# Designing a minibinder for a bacterial amidase

The target is a bacterial N-acetylmuramoyl-L-alanine amidase.

Target sequence: MKIKKSIVTKNPCYTCGRTITVQGLMLHSVGCSQPDASVFFNIWNKESANVCTHAVLQADGTVLQLLPWNRRAWHCGSGKNGSGNNTHISVEMTEPATIKYTGAGSFKDLNPAATKDFVKKTYETAVELFAYLCGEYNLNPQKDGVIISHSEGHKRGIASNHGDVEHIWNKYGFTMAQFRKDVKKAMNTRKGI

Starting binder: MTQEKAYELAKKKYEKGEPLTNDEGIYLYNYHHFGADLSKEKYIVYAEIDKKGNVKVTIKKKQ

All structures and outcomes here come from computational predictions, and none is measured.

## Helix 2 and strand 1

Q: What happens when the binder's His32, in helix 2, changes to Tyr?

A: The change is predicted to improve binding, and this design becomes the parent on which the next changes are made. Both residues hydrogen bond to target His162 through their backbone, so the contacts do not explain the gain.

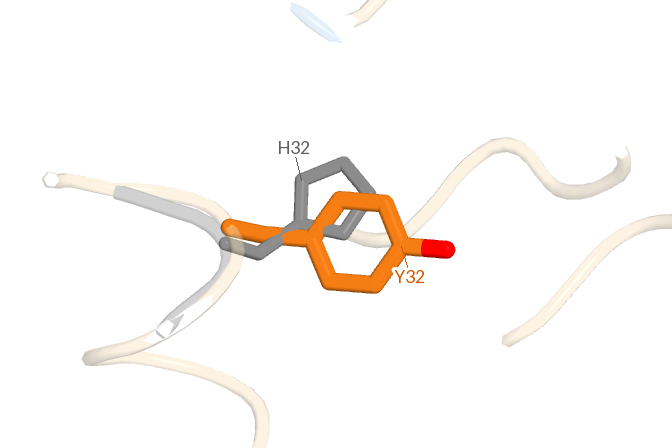
His32 to Tyr, with no target residue near enough to draw; close-ups show old side chains in gray, new ones in orange and target residues in blue. In every panel, a dashed line is a polar contact in that particular model; the discussion ignores those that don't recur across predictions.

Q: How does changing Ile49 to Trp, in the binder's strand 1, turn out?

A: It is predicted to be severely damaging. Ile49 rests against target Cys32, and its backbone hydrogen bonds to target Gln34. Trp may be too bulky here, but the model cannot place this binder reliably, so the reason is uncertain.

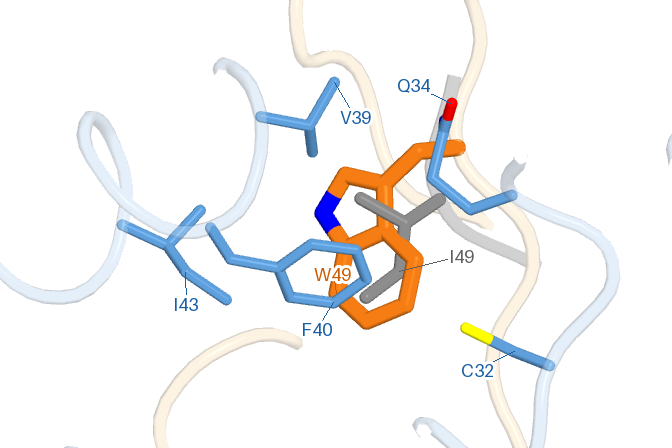
Ile49 to Trp, with target Cys32, Gln34, Val39, Phe40 and Ile43.

Q: What about Ile49 to Gln?

A: This design falls far behind in the prediction. Gln contacts target Val39 and hydrogen bonds to target Asn42, but gives up Cys32 and Gln34. Binder Tyr46 also loses its packing against target Thr102 and Gly103. A polar side chain seems to draw the strand out of position.

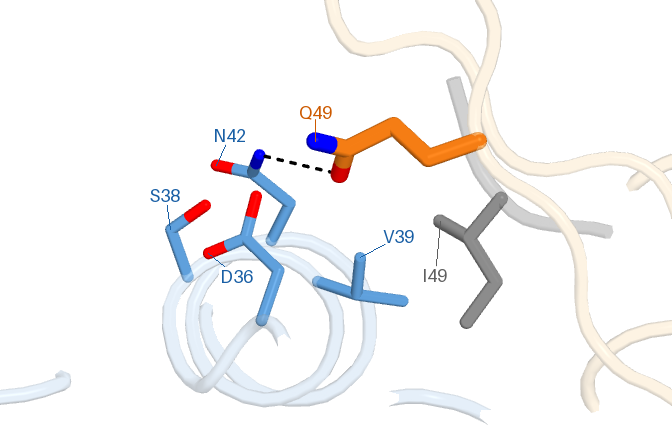
Ile49 to Gln, with the old binder overlaid on the new pose and target Asp36, Ser38, Val39 and Asn42 shown.

Q: What follows from changing Gly35 to Thr in the binder's helix 2?

A: The change is predicted to be advantageous and is carried forward. Gly only grazes target Ser160, while Thr grazes His162 as well. Binder Leu38 and Ser39 gain hydrogen bonds to target Asn161, although binder Phe34 and Asp50 lose backbone bonds to target Gly77 and Gln34, respectively. The benefit may come from how the adjoining loop settles.

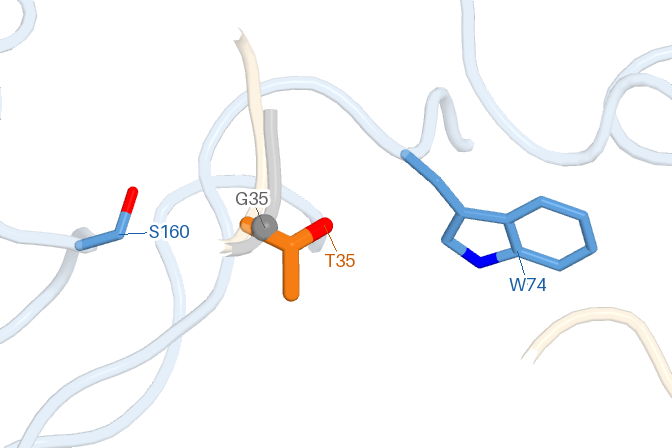
Gly35 to Thr, with target Trp74 and Ser160.

Q: How does the binder fare with Tyr29 to Met, also in helix 2?

A: Met is predicted to impair binding. Tyr29 lies against target Phe40 and Ile43 and hydrogen bonds to the backbone of target Val30. Met only brushes Ile43, and the loop's bonds to target Asn161 disappear too. A flexible hydrophobic chain appears to be a poor substitute for the ring.

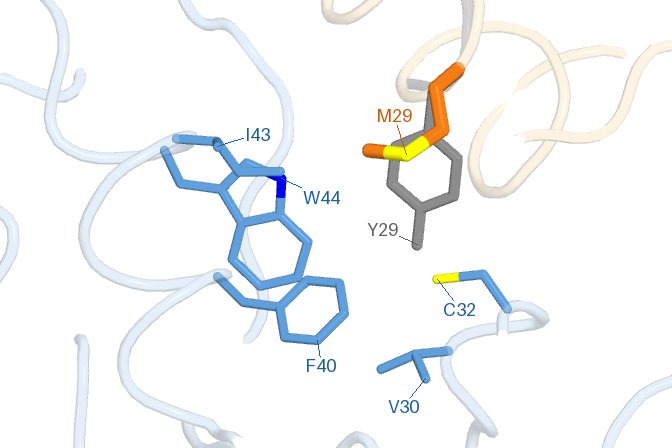
Tyr29 to Met, with target Val30, Cys32, Phe40, Ile43 and Trp44.

## The loop, the strands and the helical face

Q: What do Ser39 to Trp in the binder's loop and Lys60 to Val in strand 2 do together?

A: The pair is predicted to be highly damaging. Ser39 hydrogen bonds to target Asn161, which Trp hardly reaches. Lys60 hydrogen bonds to the backbone of target Thr102, while Val makes no lasting contact. Binder Phe34 regains its bond to target Gly77, apparently without making up the loss. Either change could be responsible, or both.

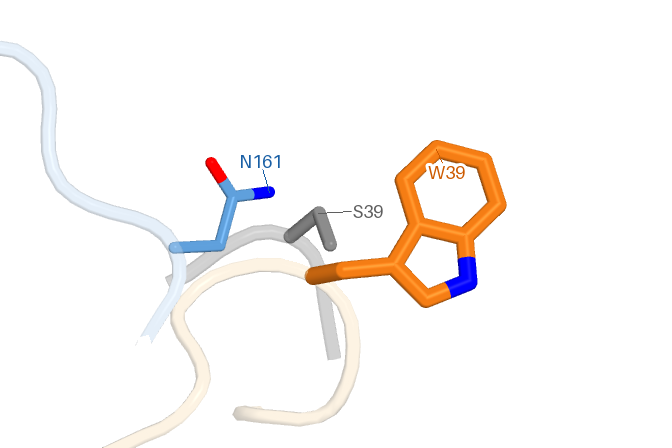
Ser39 to Trp, with target Asn161.

Q: What is the effect of Asn30 to Leu in the binder's helix 2?

A: The design comes out behind in the prediction. Asn30 hydrogen bonds to target Trp44 and touches Val51. Leu contacts target Ile43, Ala49 and Val51 but cannot form that bond. Binder Ile26 and Tyr29 lose contact with Ile43, and the salt bridge from binder Asp23 to target Lys46 breaks. Leu may be displacing its neighbours.

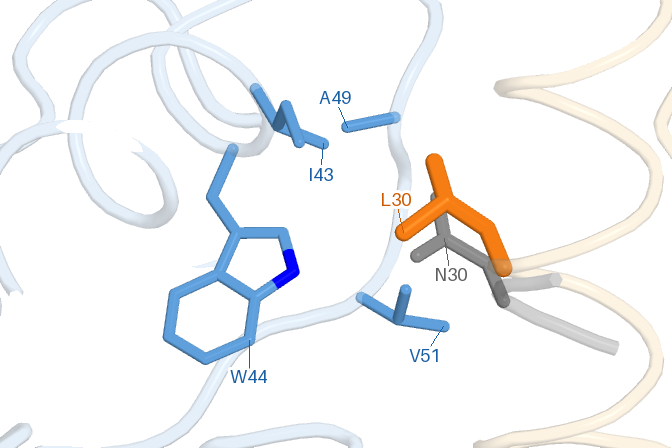
Asn30 to Leu, with target Ile43, Trp44, Ala49 and Val51.

Q: Where does Tyr46 to His, in the binder's strand 1, leave the design?

A: Binding is predicted to be impaired. Tyr46 lies along target Tyr101, Thr102 and Gly103, whereas His contacts only Tyr101. The smaller, more polar ring probably covers too little of this strand.

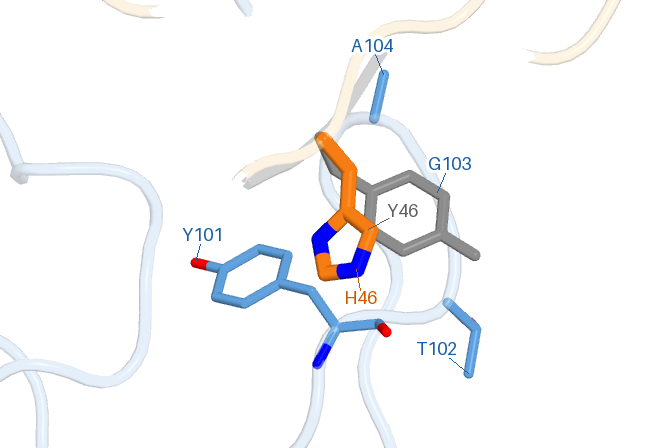
Tyr46 to His, with target Tyr101, Thr102, Gly103 and Ala104.

Q: What happens with Gln3 to Glu in the binder's helix 1, combined with Leu38 to Pro in the loop?

A: The pair is predicted to be tolerated, scarcely differing from the parent, and is not kept. Gln3 rests against target Asn50, while Glu only skims Val51. Pro retains Leu's contact with target His162 but loses the backbone bond to Asn161, which binder Asp37 now hydrogen bonds to instead. The two changes may each matter little, or they may cancel.

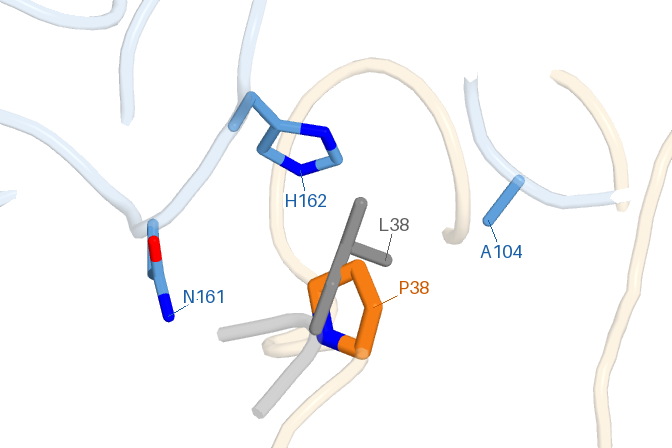
Leu38 to Pro, with target Ala104, Asn161 and His162.

Q: How does the binder respond to Asn30 to Tyr?

A: Tyr is predicted to impair binding sharply. It keeps the hydrogen bond to target Trp44 and the Val51 contact, adding packing against Trp44 and a bond to the backbone of target Ile43. However, binder Tyr29 loses its contacts with target Phe40 and Ile43. Both Leu and Tyr at position 30 disturb Tyr29, suggesting that size matters here even when the hydrogen bond survives.

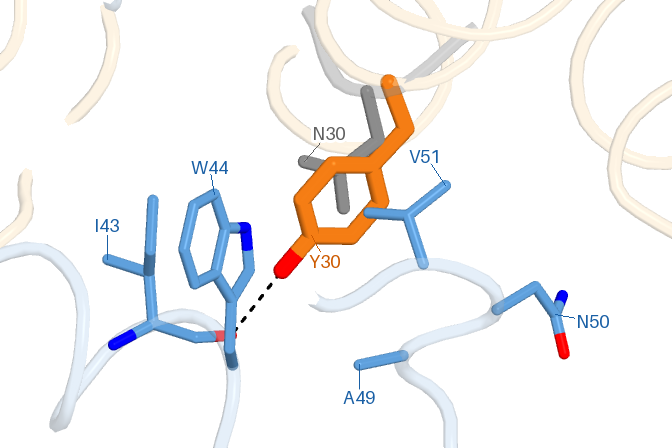
Asn30 to Tyr, with target Ile43, Trp44, Ala49, Asn50 and Val51.

Q: What does Ala36 to Gly do in the binder's loop?

A: It is predicted to be damaging. The backbone bond to target His162 remains, but binder Leu38 loses its bond to target Asn161, and binder Ile44 leaves target Ala104. Glycine's flexibility may loosen the loop.

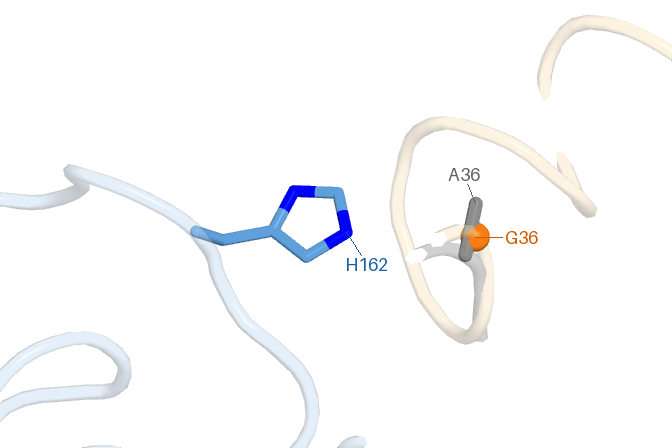
Ala36 to Gly, with target His162.

## Helix 2 and its neighbours

Q: How does Tyr29 to Arg compare with the parent?

A: It comes out far behind in the prediction. Arg preserves the hydrogen bond to the backbone of target Val30 but loses the packing against Phe40 and Ile43. Taken with Met, this suggests that the site needs the broad aromatic ring, and that the hydrogen bond alone is insufficient.

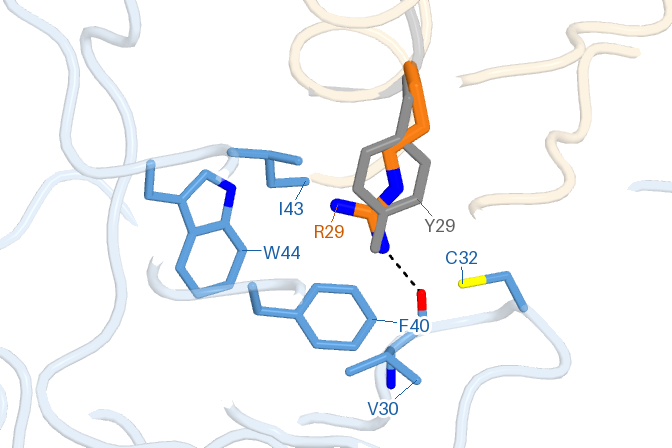
Tyr29 to Arg, with target Val30, Cys32, Phe40, Ile43 and Trp44.

Q: And the binder's Ile49 to Ala?

A: The change is predicted to impair binding greatly. In this parent, Ile49 contacts both target Cys32 and Val39. Ala keeps the backbone bond to target Gln34 but reaches neither. Together, Trp, Gln and Ala point to a need for a medium-sized hydrophobic side chain.

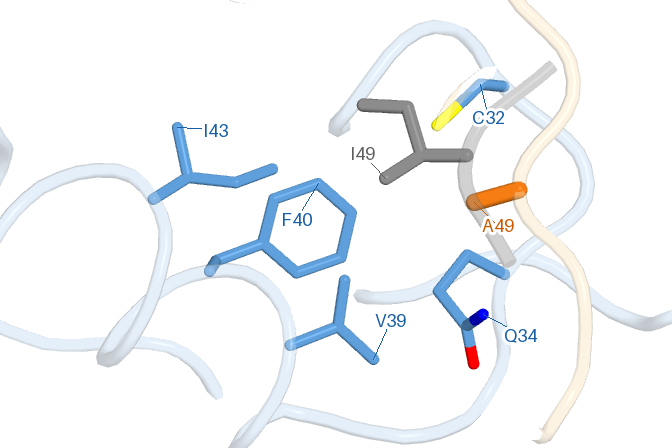
Ile49 to Ala, with target Cys32, Gln34, Val39, Phe40 and Ile43.

Q: What results from Tyr7 to Asn in the binder's helix 1, together with Leu38 to Pro?

A: This design comes out far ahead in the prediction and becomes the parent. Neither Tyr7 nor Asn7 makes a persistent target contact. Pro38 sits against target Asn161, replacing Leu's backbone bond to that residue and its contact with His162. Binder Asp37 gains a hydrogen bond to Asn161 as Ser39 loses one. Pro may stiffen the loop, but it brings no gain alongside Glu3. Neither change is tested alone, and the contacts do not explain so large an effect.

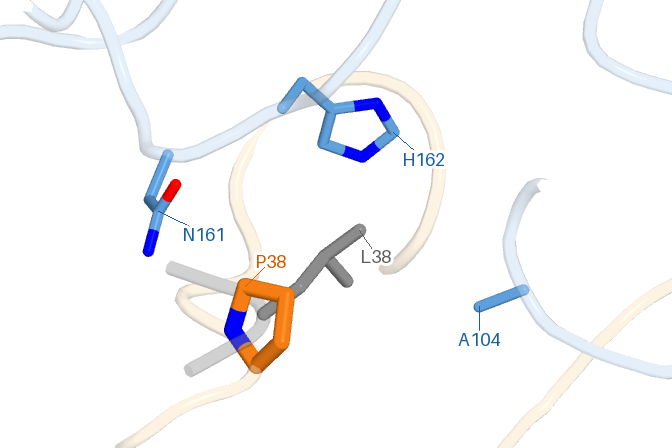
Leu38 to Pro, with target Ala104, Asn161 and His162.

Q: What about Asp37 to Tyr in the binder's loop?

A: Tyr is predicted to be damaging. It contacts target Ser160 and hydrogen bonds to the backbone of target Ser78, but gives up Asp's bond to Asn161. The short polar side chain seems better placed to hold the loop against the target.

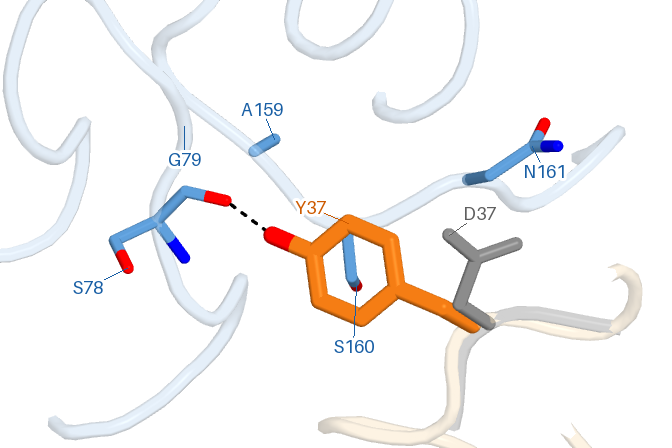
Asp37 to Tyr, with target Ser78, Gly79, Ala159, Ser160 and Asn161.

## The whole interface

The best design carries Tyr7 to Asn, His32 to Tyr, Gly35 to Thr and Leu38 to Pro. It is predicted to bind far better than the starting binder, and its interface is modelled with confidence.

Final binder: MTQEKANELAKKKYEKGEPLTNDEGIYLYNYYHFTADPSKEKYIVYAEIDKKGNVKVTIKKKQ

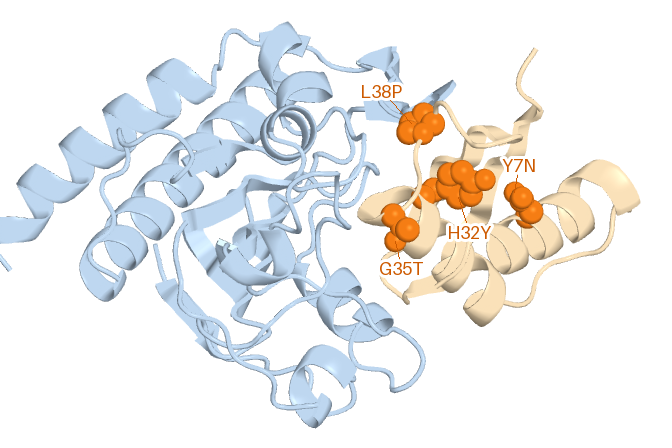
The final complex, with the target in pale blue, the binder in pale orange and the changed side chains as orange spheres.

In helix 2, the predictions favor an aromatic Tyr29 against target Phe40 and Ile43, beside a compact, polar Asn30 bonded to target Trp44. Binder His33 bonds to target Glu92, and binder Phe34 nestles among target Trp44, Val51, Cys52, Thr53 and His75, though neither position is varied.

On strand 1, they favor Tyr46 spanning target Tyr101 to Gly103, and a medium-sized hydrophobic Ile49 against target Cys32 and Val39. In and around the loop, they favor Tyr32, Thr35, Ala36 and an Asp37 that bonds to target Asn161, with Pro38 favored in combination with Asn7.

The predictions argue against losing the ring at binder position 29, enlarging 30 or 37, placing Gly at 36, shrinking 46, combining Trp39 with Val60, and making 49 tiny, polar or bulky.